# Side-chain replacements in a minibinder against Cmr5

The binding site on Cmr5, a type III-B CRISPR module-associated protein from *Thomasclavelia*, poses a problem of mixed chemistry. Its helices and loops place aromatic and small nonpolar side chains among hydroxyls, amides and positive charges, so a binder must cover hydrophobic surface without leaving buried polar groups unpaired. All structures and binding effects described here are computed rather than measured.

Target sequence: MAKKRINKFLPIAYEGIVKSELTKDDKSEEDKLTKKYQAQIASFGAAVNMGSLLSAIAFFSNKGGADVKRQELMKLIYYIIKNGEVEYNKIKNNCLFKYVNDKESGKEDVKQEVLDAAIAIKLTLNLFIEDKGDA

Starting binder, 92 residues: SDAEVDALLAKLRGARTVEEGMEVVRDLMGPLEVPDVVLAMAAFELLQARDELASGDASPEDQEYIRSNVRDAVGGARYAGENANEPERERQ

Structure prediction before any mutation:
């Protein structure tokens, strides 16, 4: 019921992660980069709950980051919310902020939609972690 | 730079609460008006980074990642102050 949107987002999140190349070097034995992105997207969800949606998006949209790029997670959320109907390589760091800010009516659903996309990213990143047990 | 990160974390050495950390971040932002909730987000991450580095358990690779998170938190707070307070009236 409440999970229909997350399920719809899962394949789109997969495509977005592949296009972003966030985990292209995840051949490492520990998949350290992928797990760091999982921690960062979880931290974003906590920031949304602790503060406001726009403040959390702005905080995570910074252009920095050498290894782990928080802004790529914001691009992924935007890609997912747009149903993958935008070219990933043309998404800018502030697209999600602008999109959410333009939803002037204070729609409660925009916050939950962003959180659902974040959950889909976190779950889908599990597919990029190599299972050391059976292979 | 790593030296700038270490100097910033040194300023947090005596901070015991997020609110005390927020004062350090506010001072760092200078004249930029950053929302208090963003200052709190940044302060929380800086205090966590301080504690993780002080533990002595982080590998050199993990130490670099932790310092990168400090830079991202400062940059994120600055970015939020520049964008979250202004853009709404621009594109009404």
């Amino acid at each position: 019921m409440a999970k229909k949107r997350i399920n719809k987002f899962l394949p789109i999140a997969y495509e977005g992660i592949v296009k972003s190349e966030l985990t292209k070097d995840d051949k490492s034995e520990e998949d350290k980069l992928t797990k760091k992105y999982q921690a960062q997207i979880a931290s974003f969800g906590a920031a949304v709950n602790m503060g406001s949606l726009l403040s959390a998006i702005a905080f995570f949209s910074n252009k920095g980051g050498a290894d782990v790029k928080r802004q790529e997670l914001m691009k992924l959320i935007y890609y997912i919310i747009k149903n993958g109907e935008v070219e990933y390589n043309k998404i800018k760091n502030n697209c999600l902020f602008k999109y959410v800010n333009d939803k002037e009516s204070g729609k409660e659903d925009v916050k939950q939609e962003v959180l659902d996309a974040a959950i889909a990213i976190k779950l889908t990143l599990n597919l990029f972690i190599e299972d050391k047990g059976d292979a | 730079s790593d030296a700038e990160v270490d100097a910033l974390l040194a300023k947090l050495r005596g901070a015991r609460t997020v609110e005390e950390g927020m004062e350090v971040v506010r001072d760092l932002m200078g004249p930029l008006e950053v929302p208090d909730v963003v200052l709190a987000m940044a302060a929380f991450e800086l205090l966590q980074a301080r504690d993780e580095l002080a533990s002595g358990d982080a590998s050199p690779e993990d130490q670099e990642y932790i310092r990168s998170n400090v830079r991202d938190a400062v940059g994120g707070a600055r970015y939020a102050g520049e964008n979250a307070n202004e853009p709404e009236r621009e594109r009404q």

The binder meets the target through helices 3 and 4. Each variant is made from, and compared with, the best design so far, called the incumbent.

## 1. Variant V38S/M41E

Here V38S/M41E lowers predicted binding. In the starting helix 3, V38 rests on target S55, and M41 lies against target A47, S55, A56 and F59. The variant cannot be placed reliably, so its contacts are unknown. Burying a carboxylate on this largely nonpolar patch is plausibly costly, although the serine may contribute. The starting design remains the incumbent.

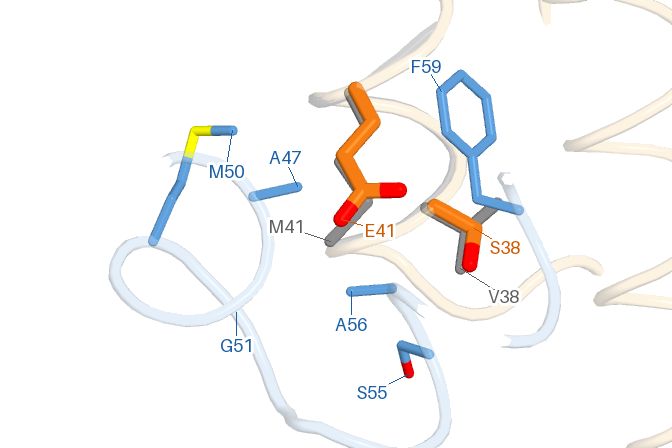
V38S/M41E laid onto the earlier pose, with old side chains gray, new ones orange, and target A47, S55, A56 and F59 blue. These views use one predicted model apiece and draw its polar contacts as dashes; some don't hold up in repeat predictions, and the text doesn't count them.

## 2. Variant N83L

For N83L, the computed verdict is a large gain in affinity. The helix 4 asparagine only grazes target F97, whereas leucine settles against both F97 and A58. A nonpolar side chain presumably covers this ring and methyl group without the cost of dehydrating an amide. N83L is carried forward.

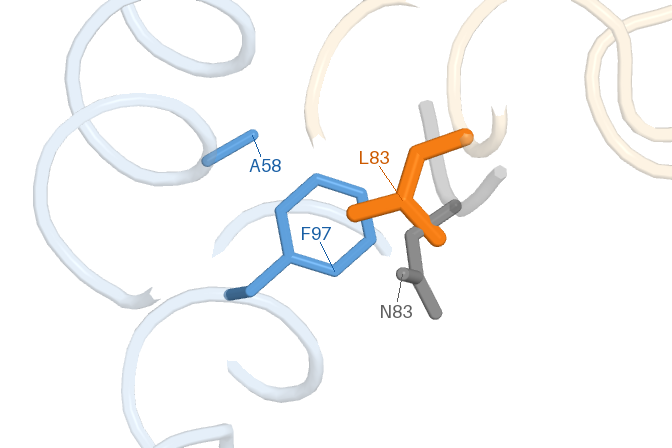
N83L beside target A58 and F97.

## 3. Variant Y65F/A80S

The predicted consequence of Y65F/A80S for complex formation is a large loss. On helix 4, Y65 contacts target K36 and V68 and hydrogen-bonds to Q40, while binder A80 meets target A58. No dependable binding geometry emerges for the variant. Removing a bonded hydroxyl and adding one at a nonpolar contact could each be harmful, and neither replacement is kept.

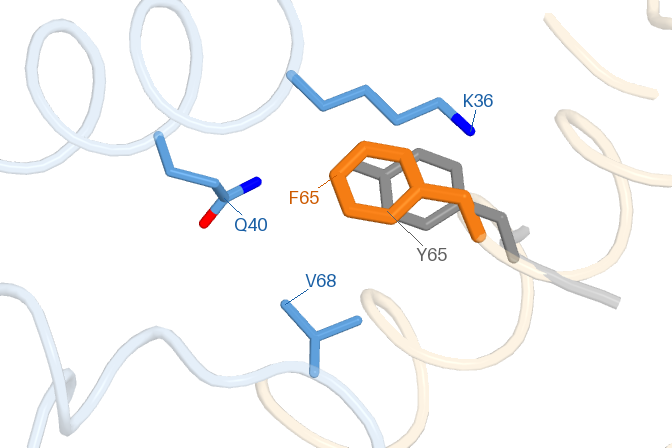
Y65F with target K36, Q40 and V68.

## 4. Variant E61D/P87A

Modeling suggests that, with E61D/P87A, the binder gains affinity. The incumbent's E61 lies near the similarly charged target E29, while the shorter aspartate brushes target K32. Binder P87 has no stable partner, but alanine reaches target F97. Reduced repulsion, added packing or a more regular helix 4 without proline could account for the gain. Both replacements are retained.

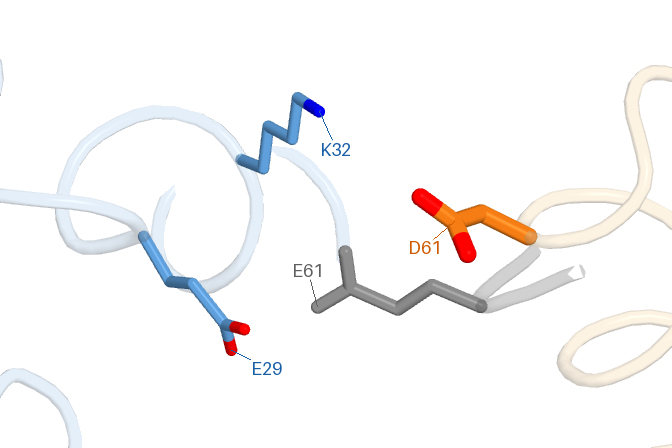
E61D near target E29 and K32.

## 5. Variant L83F/A87G

Should the binder carry L83F/A87G, its affinity is expected to fall sharply. Phenylalanine keeps leucine's contact with target F97 but loses A58, and glycine gives up alanine's hold on F97. The ring may fit poorly, and glycine may also loosen the helix. The incumbent stands.

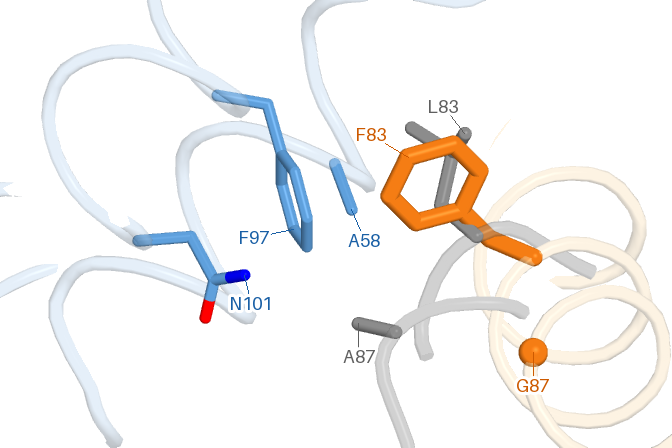
L83F/A87G with target A58, F97 and N101.

## 6. Variant M41I/Y79N

When M41I/Y79N is introduced into the incumbent, predicted binding holds steady. Isoleucine preserves methionine's contacts with target A47, M50, S55 and F59, but not A56. On helix 4, Y79 lies against target S61 and N62; asparagine keeps N62 and hydrogen-bonds to the target A58 backbone. Both replacements may be tolerated, or their effects may cancel. Neither is adopted.

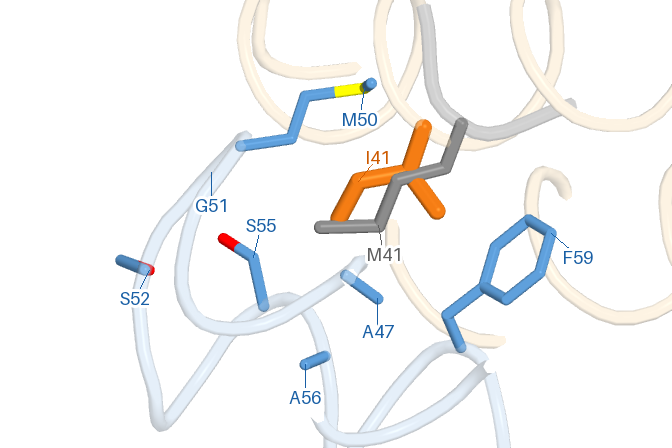
M41I among target A47, M50, S55, A56 and F59.

## 7. Variant A84L

Here A84L raises modeled binding. Alanine at this helix 4 position makes no persistent contact, whereas leucine reaches target L54, S55 and F97. The longer side chain appears to extend the hydrophobic cluster begun by binder L83 and A87. Elsewhere, binder D72 shifts its packing from target R70 to G64. A84L joins the incumbent.

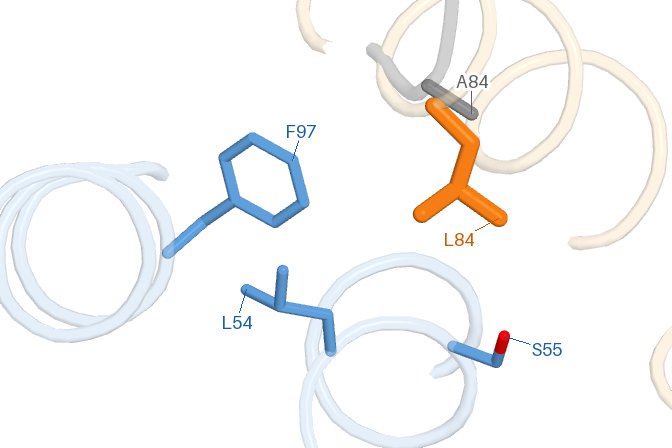
A84L beside target L54, S55 and F97.

## 8. Variant D72E/Y79A

For D72E/Y79A, the calculations point to a loss in affinity. On helix 4, D72 rests on target G64 and forms hydrogen bonds involving backbone atoms with G65 and R70; glutamate merely skims this region. Alanine at binder position 79 retains target N62 but loses S61. Either loosened contact could be responsible, and both replacements are discarded.

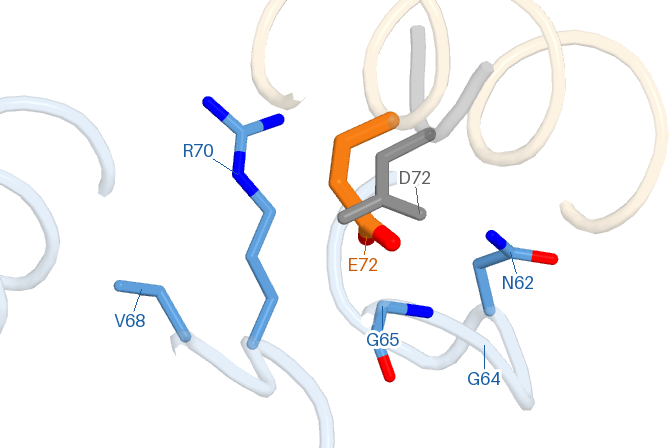
D72E with target N62, G64, G65, V68 and R70.

## 9. Variant M41W/G75N

The computed effect of M41W/G75N on complex formation is a loss. Tryptophan touches target A47, S55, A56 and F59 just as methionine does, and binder position 75 only grazes target N62 in either form. The contacts therefore do not explain the result. The incumbent is unchanged.

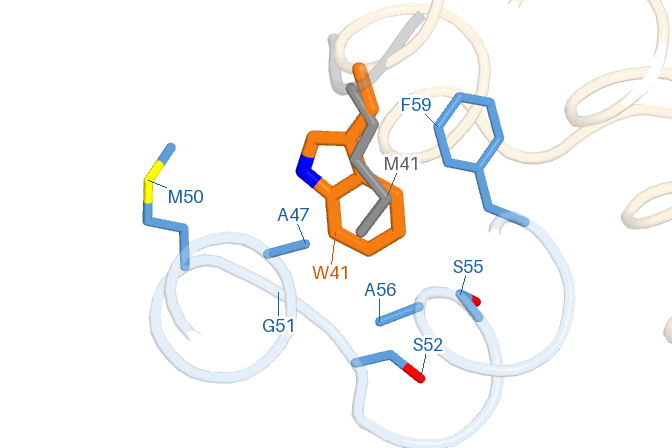
M41W among target A47, S55, A56 and F59.

## 10. Variant L83M

Modeling indicates that, with L83M, the binder retains its affinity. Methionine stays against target F97 but lacks leucine's contact with A58. That contact thus seems dispensable, and its absence alone is unlikely to explain variant 5. Covering target F97 with a suitably shaped nonpolar group may matter more. Leucine stays.

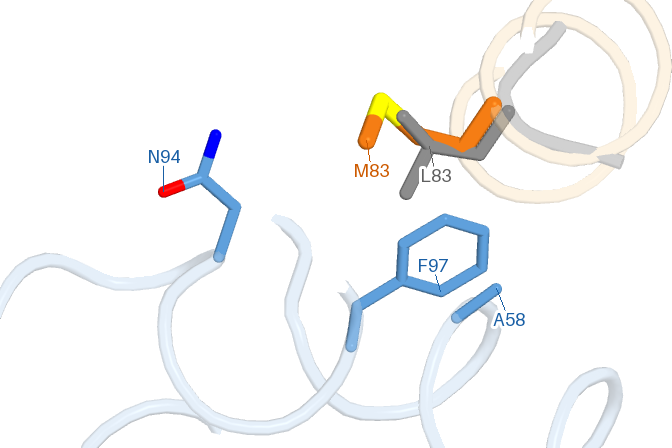
L83M with target A58, N94 and F97.

## 11. Variant D72E

Should the binder carry D72E alone, its affinity is expected to hold steady. Glutamate maintains the contact with target G64 and the bond to the G65 backbone, losing the bond to R70. By inference, the decline in variant 8 stems from Y79A, either alone or in combination with D72E. The incumbent keeps aspartate.

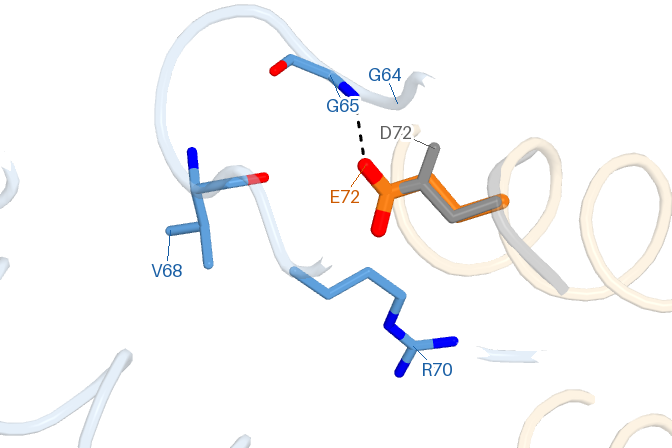
D72E beside target G64, G65, V68 and R70.

## 12. Variant E45K/G76I

When E45K/G76I enters the incumbent, predicted binding declines steeply. On helix 3, E45 touches target F59 and forms a salt bridge with R70; lysine still meets F59 but sets a positive charge beside that arginine. On helix 4, G76 lightly touches target A58, F59 and N62, while isoleucine sits against the latter two. Binder L84 also gains target A58, and binder D72 loses target G64. Repulsion and crowding are both plausible causes, and the pair is rejected.

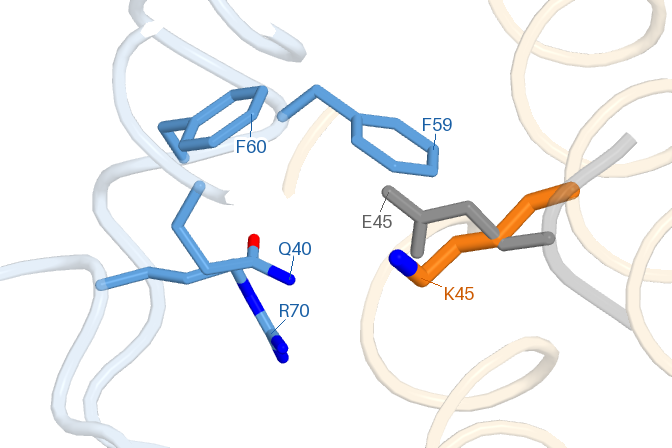
E45K with target Q40, F59, F60 and R70.

## 13. Variant V37D/E45Y

Here V37D/E45Y strengthens predicted binding. On helix 3, aspartate keeps valine's contact with target G51 and adds hydrogen bonds to S55 and the S52 backbone. Tyrosine forfeits the salt bridge to target R70 but lies against S43, M50 and F59, bonding to the S43 backbone. In addition, binder M41 and F44 engage target M50, and binder N69 bonds to target Q40. The new interactions apparently outweigh the lost ion pair, though neither replacement can be credited alone. Both are carried forward.

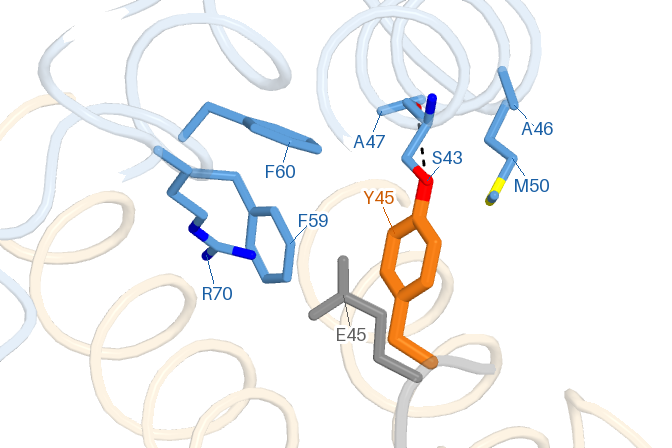
E45Y among target S43, M50, F59 and R70.

## 14. Variant Y79H

For Y79H, the prediction is no real difference in affinity. Histidine preserves tyrosine's packing against target S61 and N62 and adds a hydrogen bond to N94, while binder D72 bonds to target N62. Such bonds may yield little because they replace bonds to water. Tyrosine remains.

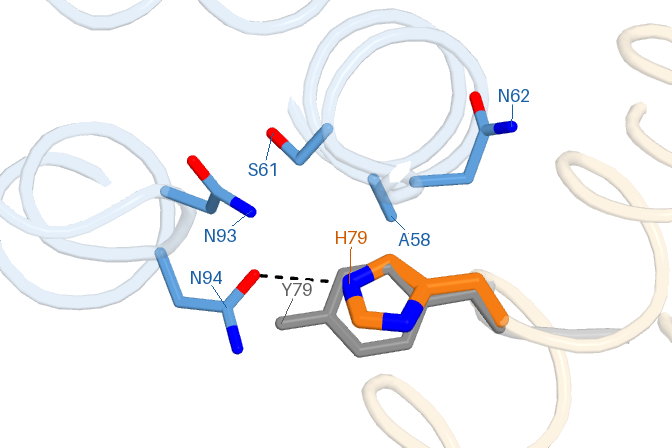
Y79H with target S61, N62 and N94.

## 15. Variant A40E

A40E has no appreciable consequence for modeled complex formation. The helix 3 alanine scarcely reaches target M50, whereas glutamate lies against it. Binder D37 also gains a bond to target S52, and binder M41 meets target G51. The cost of bringing a charge near methionine may offset these additions. The replacement is not kept.

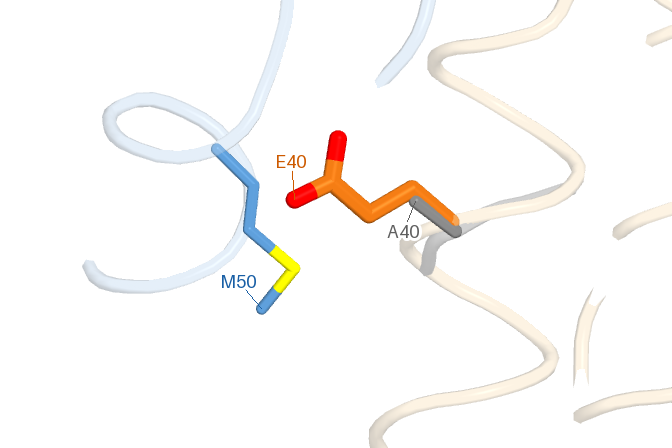
A40E beside target M50.

## 16. Variant A73L

Modeling suggests that, upon A73L, the binder keeps its affinity. The helix 4 alanine brushes target F59 and R70, while leucine makes fuller contact with F59. Binder S68 gains target A66, and binder D72 trades packing against target R70 for contacts with N62 and G64. Binder Y45, however, loses target F59, so leucine seems mainly to redistribute the packing. Alanine is retained.

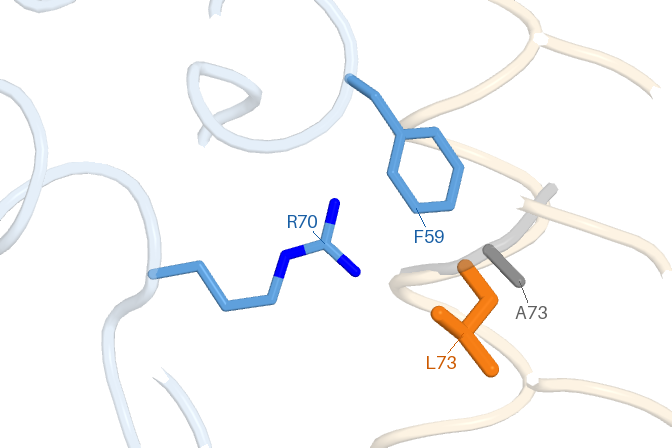
A73L near target F59 and R70.

## 17. Variant A87T

Should the binder carry A87T, its computed affinity stays about level. Both side chains rest on target F97, and threonine's extra methyl and hydroxyl find no new partner, which may explain the similarity. The incumbent is unchanged.

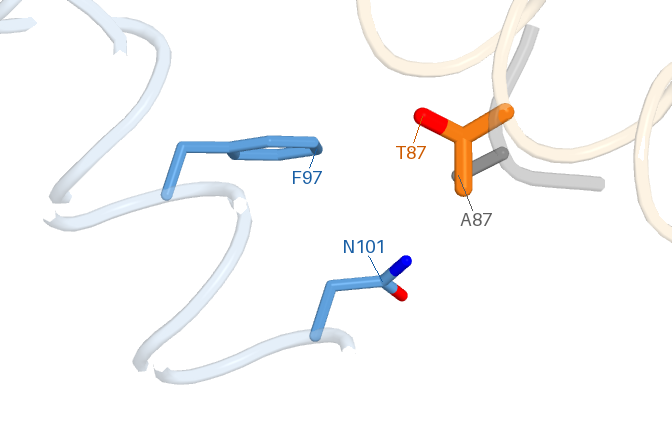
A87T with target F97 and N101.

## 18. Variant A42V

When A42V is introduced, predicted binding declines. Both alanine and valine meet target F59 from helix 3, but with valine, binder M41 and F44 lose target M50, and binder Y45 switches its hydrogen bond from the target S43 backbone to Q40. Binder S68 and D72 gain contacts with target A66 and N62, respectively. The branched side chain may wedge helix 3 out of its close fit, and it is not adopted.

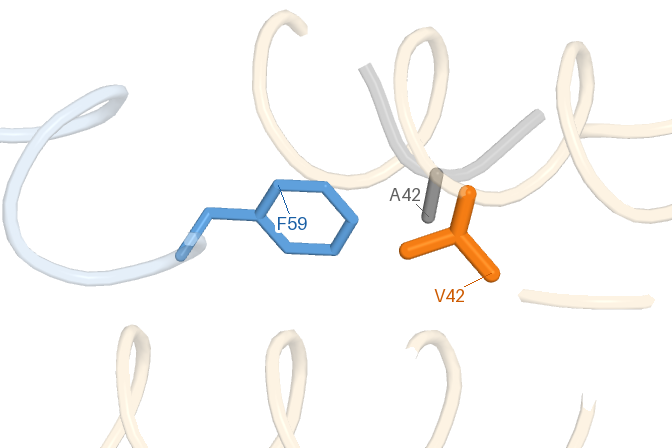
A42V beside target F59.

## What the target favors

The best design is variant 13, which carries V37D/E45Y/E61D/N83L/A84L/P87A. It is predicted to bind far better than the start, with a confidently modeled interface.

Final binder: SDAEVDALLAKLRGARTVEEGMEVVRDLMGPLEVPDDVLAMAAFYLLQARDELASGDASPDDQEYIRSNVRDAVGGARYAGELLNEAERERQ

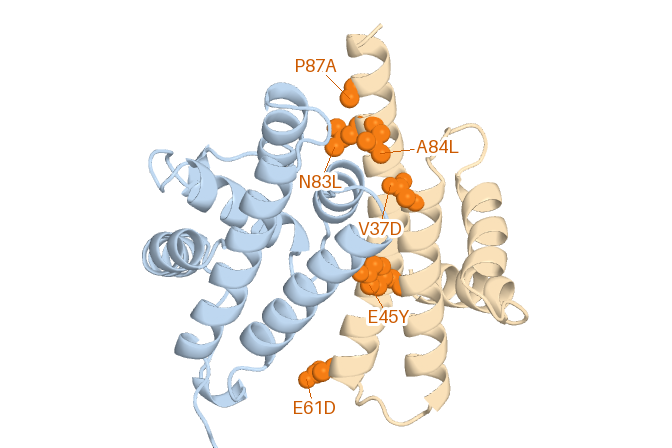
The final complex, with the target pale blue, the binder pale orange, and side chains that differ from the start as orange spheres.

The predictions favor nonpolar coverage of two patches. Around target F59 and M50, the binder uses M41, a small A42, F44 and Y45, with V38 and A80 nearby. Around target F97, it uses leucine or methionine at position 83, leucine at 84, and alanine or threonine at 87.

Polar groups complete the preferred interface: binder D37 bonds to target S52 and S55, binder Y45 to target S43, and binder Y65 and N69 to target Q40. Binder position 72 accepts either acidic residue, and position 79 either tyrosine or histidine.

The predictions disfavor valine at binder position 42, asparagine at 83 and probably alanine at 79. Evidence from paired replacements, which is less certain, also argues against a charge or a bulky ring at 41, lysine at 45 near target R70, bulk at 76, phenylalanine at 65 or 83, serine at 38 or 80, and glycine at 87. Extra contacts alone do not ensure higher predicted affinity; the favored side chains match the local chemistry while leaving neighboring packing intact.